Reshaping a minibinder against a Nocardiopsis protein

The starting design was a 78-residue minibinder modelled against a DUF5753 domain-containing protein from Nocardiopsis aegyptia.

Target sequence: MEFASQTVPGLLQTEDYARDLLRSYYPPMTDEEVERQVQGRLRRQEILRSDTPPLLWFVLDEAVLRRPVGDDSVFRAQLERLVVAGRDRRIKIQVMPFERRAHAGLSGMMVILQLPEERAVYAEAPGTAHITTIEQEVAERMLSFNAICEKALSVEESLQMIASMLGEP

Starting binder: RNLYYFSLSDLAYDAIVLIATGKIKSAAEVIEFFEPFFRAIEAEAARNGDAAPVRVKPTPKSVTLTIGDRFDDDDDDD

Co-folded model of the target and the binder:
Amino acid sequence: MEFASQTVPGLLQTEDYARDLLRSYYPPMTDEEVERQVQGRLRRQEILRSDTPPLLWFVLDEAVLRRPVGDDSVFRAQLERLVVAGRDRRIKIQVMPFERRAHAGLSGMMVILQLPEERAVYAEAPGTAHITTIEQEVAERMLSFNAICEKALSVEESLQMIASMLGEP
Amino acid sequence: RNLYYFSLSDLAYDAIVLIATGKIKSAAEVIEFFEPFFRAIEAEAARNGDAAPVRVKPTPKSVTLTIGDRFDDDDDDD
């Protein structure tokens, strides 16, 4: 389970999107460092095509879909990738539309990791990164994710929104 | 595999891969996976000397990385 507030999740990035995103960061990396990081992200995506792919659930802020990375063709290809990924039965993609932004300032990146009998939460905030298995913290994050999902567009509505941004119909 | 400003989210994706392949099976193993990377970032910042301080606060059930003198609210006063 993941809420993304700024960029497309790394597991769903195209090669060109990841490259252009990594090149935008400061301090600048060399071209060789950028390529190593790009290949790392693509390698992790191999899990999606494995014999036992994980079940994934992403909620993306609408801003993720409207903030260009790279040129128009790179960004459009990234949006097409999201539509294709969302048609996979093992991947849920929802969009949090701007109209429902009541929590946008609080949402930072959050990833909920499901283990056989437990959960862990990875969260980022300004100047901090936190990984926790403390039951009360995990329970609070689960409630927050559920509230986010209830305010987000349905999976079907979300894919329709992304497709419409590609200029179809 | 080097730790970089964006490797923290990449660590979460690495953890997803390790969980999906059965190499991480418990919450304790998740913490053990993250902590060395956070400490490596702390050590890198210490060698650079002029950057904002990076601090790692591990417990058995969580690890927090904090950058700079943003607050004194990180808890290191046991």

The binder's first helix set D10 and D14 against the target's R41 and R44, while its second helix covered a largely hydrophobic patch around target L115, A120, Y122 and I131. The binder's second strand and an adjoining loop paired backbone to backbone with target G127 through T133.

All structures and binding changes here came from computer prediction, with nothing measured in the lab. Each round made replacements in the binder and compared the result with the parent, the best design up to then.

Round 1 combined A12->I, F34->W, S62->L and T64->I. A12 had touched target V111 and Y122, F34 lay on Y122 and I131, S62 met T132, and T64 hydrogen-bonded to H130. The variant ranked far worse, with no reliable placement on the target. Crowding or the loss of threonine's hydroxyl might have contributed, but no single replacement could be blamed.

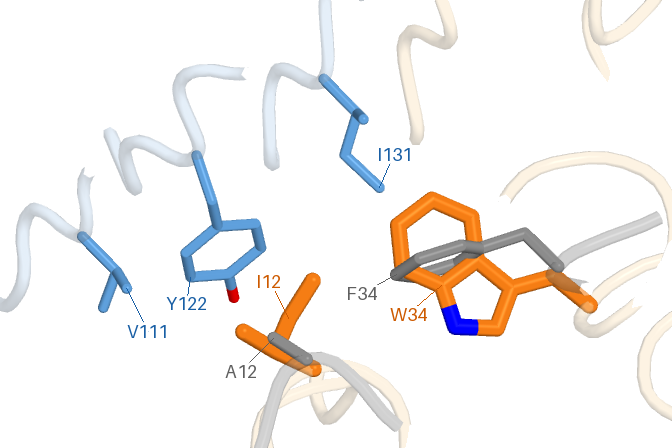
A12->I and F34->W near target V111, Y122 and I131, with old side chains gray, new ones orange and target residues blue. Here and below, any dashes link polar atoms that lie close in one sampled model; a bond that most other predictions lack is treated as absent in the text.

Round 2 tried L65->M in the second strand, where leucine made a backbone hydrogen bond to target A129. Predicted affinity was about the same. Methionine kept the bond and added packing on A129, suggesting that the backbone mattered most here.

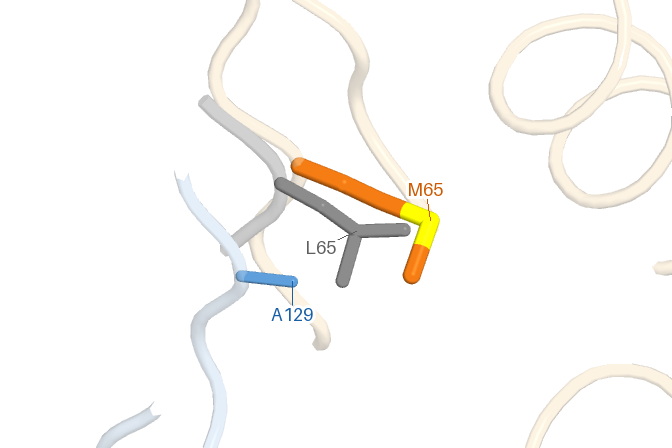
L65->M beside target A129.

Round 3 made Y5->V, I19->Y, F38->M and R70->I. I19 had rested on target L113 and L115, and F38 on A129, while Y5 and R70 had no consistent partners. This set was predicted to weaken binding greatly, and its position was uncertain. Disturbing the hydrophobic contacts was a possible cause.

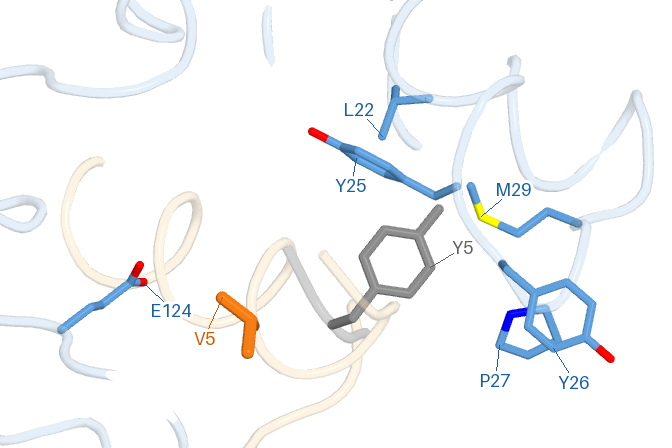
Y5->V, laid onto the parent's pose, near target L22, Y25, Y26 and P27.

Round 4 brought Y5->I, A15->K, V30->L and S62->A. Y5 had no stable contact, A15 grazed target L113, V30 sat among L115, A120 and I131, and S62 touched T132. The variant underperformed badly in silico and found no convincing pose. A charge near L113 or extra bulk at position 30 may have fitted poorly, though neither was tested alone.

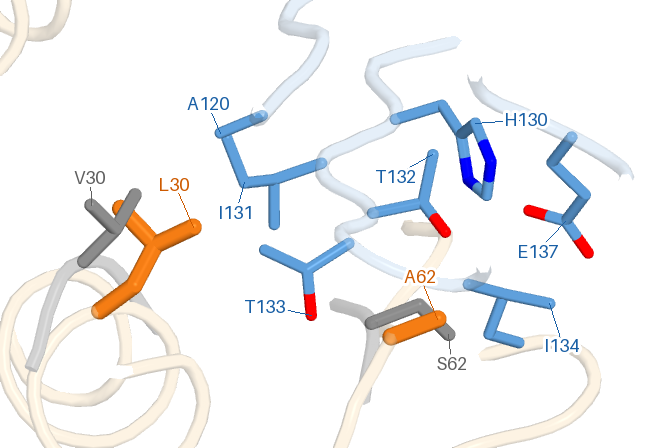
V30->L and S62->A near target A120, I131 and T132.

Round 5 tested Y13->H in the first helix. Tyrosine had hydrogen-bonded to target E2 and the G10 backbone, packing against both and against P9 and L11. The ranking hardly moved. Histidine lost G10 but kept the rest, so the larger ring seemed dispensable.

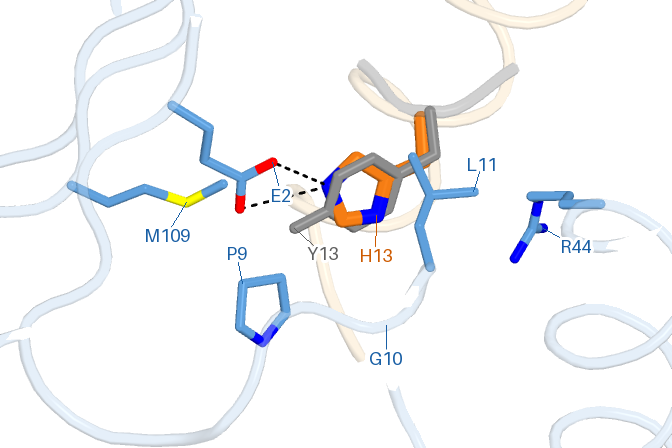
Y13->H among target E2, P9, G10 and L11.

Round 6 made A27->N in the second helix, where alanine touched target E118 and T133 and bonded to E118 through its backbone. Predicted affinity stayed level. Asparagine added hydrogen bonds to target E118 and the R119 backbone, perhaps merely replacing bonds to water.

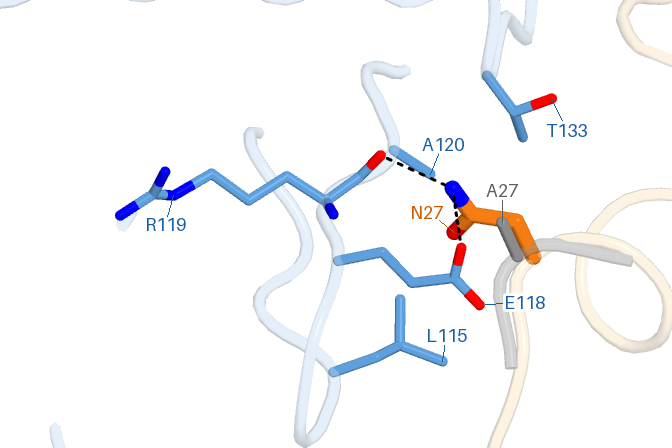
A27->N near target E118, R119 and T133.

Round 7 tried A12->P, at the first-helix alanine facing target V111 and Y122. It ranked better and became the parent. Proline kept both contacts, while binder Y13 took over target M109 from S9, and binder I16 reached target L11. Its compact ring may have filled the space more snugly or adjusted how the helix sat.

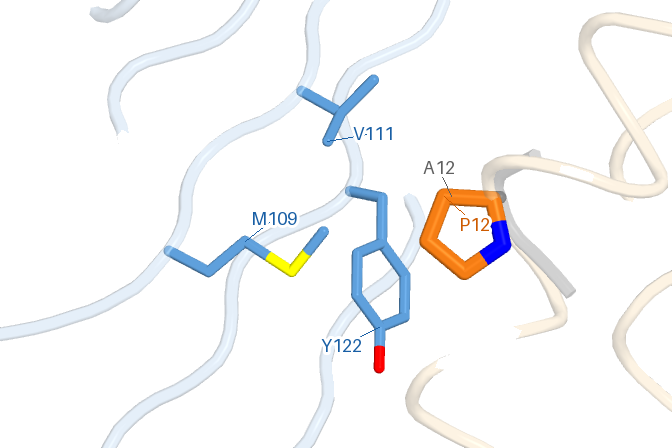
A12->P beside target M109, V111 and Y122.

Round 8 tested A27->K, again replacing the alanine against target E118 and T133. The variant ranked about even with the parent, which stayed. Lysine formed salt bridges with target E118 and E135, but such pairs may gain little where water competes for the charges.

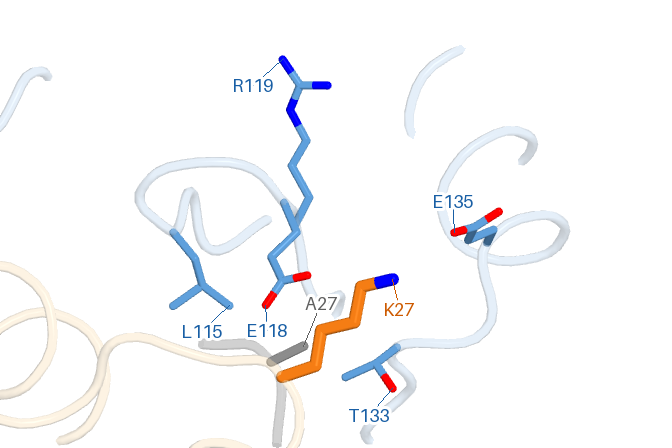
A27->K near target E118, T133 and E135.

Round 9 combined Y4->E, Y13->D, I16->R and S62->T. Y4 had no regular partner, Y13 lay among target E2, P9, G10, L11 and M109, I16 touched L11 and L113, and S62 met T132. Predicted affinity was much higher, and all four replacements were carried forward.

The new R16 formed a salt bridge with target E2 and kept L11, while T62 spread across target H130, T132 and I134. Arginine's charge and long stem suited an acid beside a leucine, and threonine generally favors strands. Yet binder E4 sat near target E33, and D13, still touching L11, sat near target E2, both pairings of like charges. The gain could be credited only to the set.

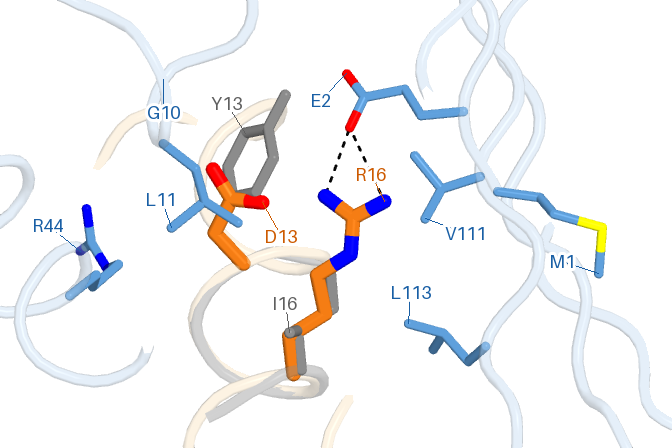
Y13->D and I16->R near target E2, L11 and L113.

Round 10 made Y5->G, removing a loop tyrosine that now rested on target R36. This was predicted to weaken binding. Glycine made a backbone hydrogen bond to target Q37 instead, which apparently did not offset the lost side chain or a looser loop.

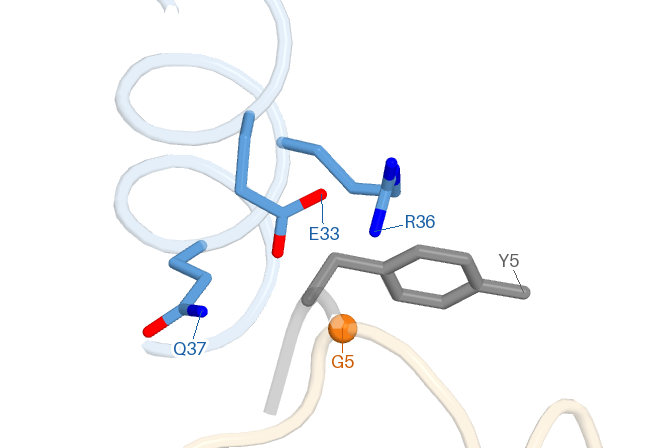
Y5->G near target E33, R36 and Q37.

Round 11 grouped Y5->K, R16->K, A27->K and D76->L. Y5 had touched target R36, R16 met E2 and L11, A27 lay against E118 and T133, and D76 had no lasting contact. The variant ranked far worse and could not be placed with confidence. Lysine may have been a poor stand-in for arginine at 16, but the group left that open.

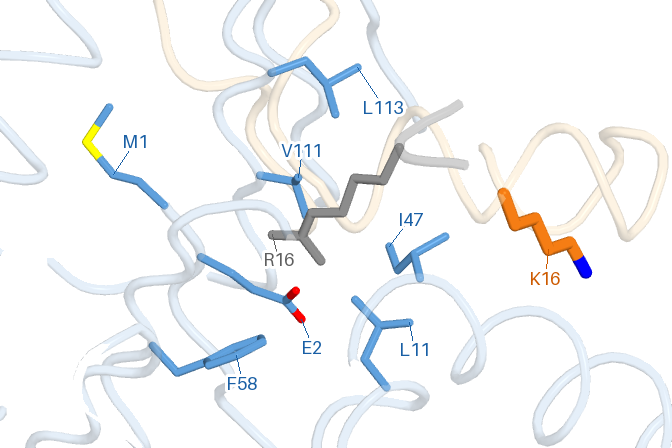
R16->K, laid onto the parent's pose, near target E2, L11 and L113.

Round 12 tried A27->K alone on the current parent, whose alanine still touched target E118 and T133. This time predicted affinity was lower. Lysine bonded to the T133 backbone without its earlier salt bridges, while binder K61 lost target I134 and T62 lost H130. The replacement's effect evidently depended on the surrounding design.

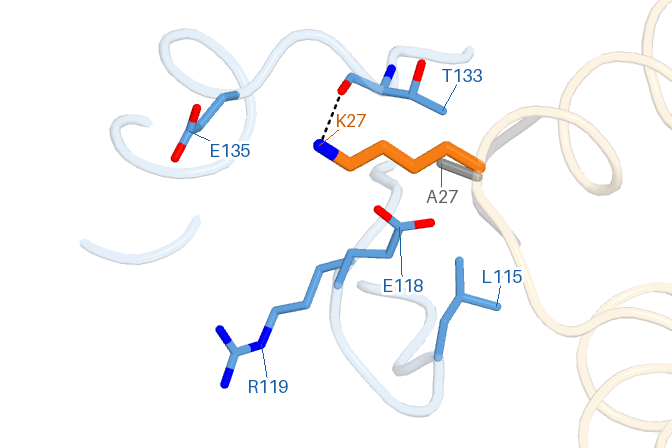
A27->K near target E118, T133 and E135.

Round 13 made L8->M, S26->G, V30->I and F38->Y. L8 had brushed target Y122, E124 and A129, and S26 had skimmed L115 and E118. V30 packed against L115, A120 and I131, and F38 against A129. The variant underperformed by a wide margin in silico. The binder shifted, I30 kept only A120, and M8 and Y38 held no consistent contact. The hydrophobic face may have needed a close fit, though no one replacement was isolated.

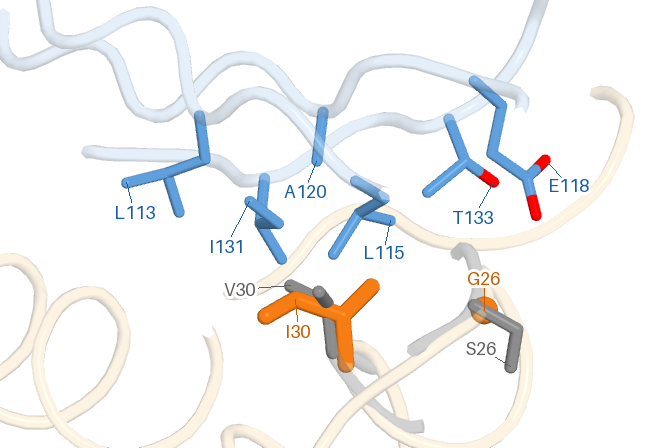
V30->I and S26->G near target L115, E118, A120 and I131.

Round 14 combined E4->I, Y5->R, V17->L and A20->Q. E4 had been near target E33, Y5 on R36, V17 on R44 and I47, and A20 just within reach of I47. The ranking was essentially unchanged. I4 had no steady partner, R5 moved to target M29 and E33, and L17 kept valine's contacts. Q20 packed on I47 and hydrogen-bonded to target S50 and the T52 backbone. The contacts did not explain why these additions brought no gain.

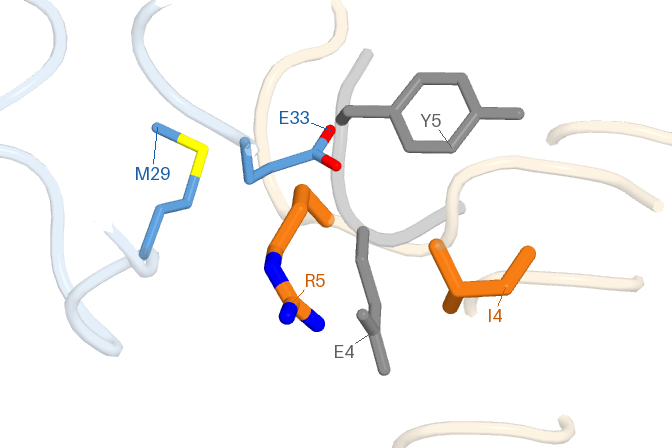
Y5->R and E4->I near target M29 and E33, with the old binder laid onto the new pose.

Round 15 tested F34->W, at the phenylalanine lying on target Y122 and I131. Predicted affinity was similar, so the parent stayed. Tryptophan also reached target L113, but binder R16 lost its packing on E2 and L11, perhaps an even trade. The larger ring was tolerated here, suggesting that it alone did not account for round 1.

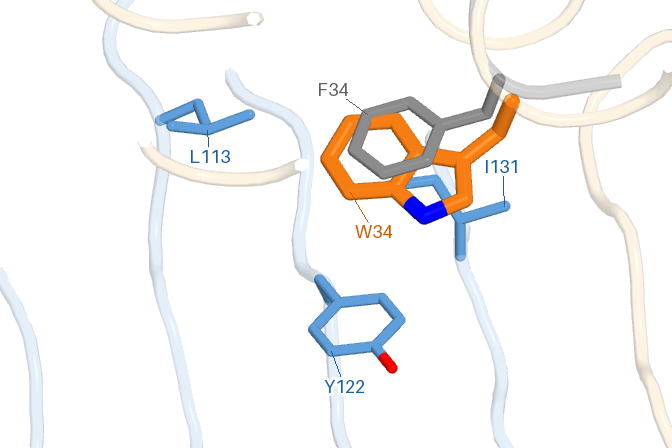
F34->W beside target L113, Y122 and I131.

The best design came from round 9 and carried Y4->E, A12->P, Y13->D, I16->R and S62->T. It ranked far better than the start, with a confidently predicted interface.

Final binder: RNLEYFSLSDLPDDARVLIATGKIKSAAEVIEFFEPFFRAIEAEAARNGDAAPVRVKPTPKTVTLTIGDRFDDDDDDD

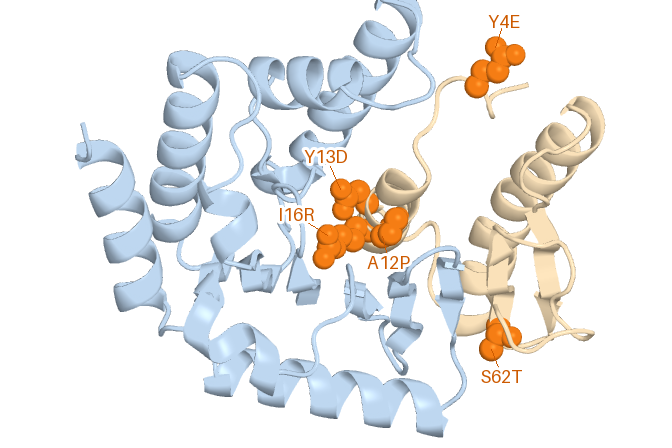
The final complex, with the target pale blue, the binder pale orange and side chains that differ from the start as orange spheres.

Against this target, the predictions favor a binder that pairs its backbone with target G127 through T133 and covers the neighboring hydrophobic patch with I19, V30, I31, F34 and F38. In the first helix, they favor compact proline at 12 against target V111 and Y122, and the best design kept acids at 10 and 14 facing target R41 and R44, though these were never varied. Arginine at 16, opposite target E2, and threonine at 62 are favored as part of a set with E4 and D13.

The predictions argue against glycine at 5 and lysine at 27, and call for caution with bulkier residues at 19 or 30, which appeared only in groups that ranked far worse. Positions 13, 34 and 65 accepted similar side chains, but extra contacts alone were no guarantee of higher predicted affinity.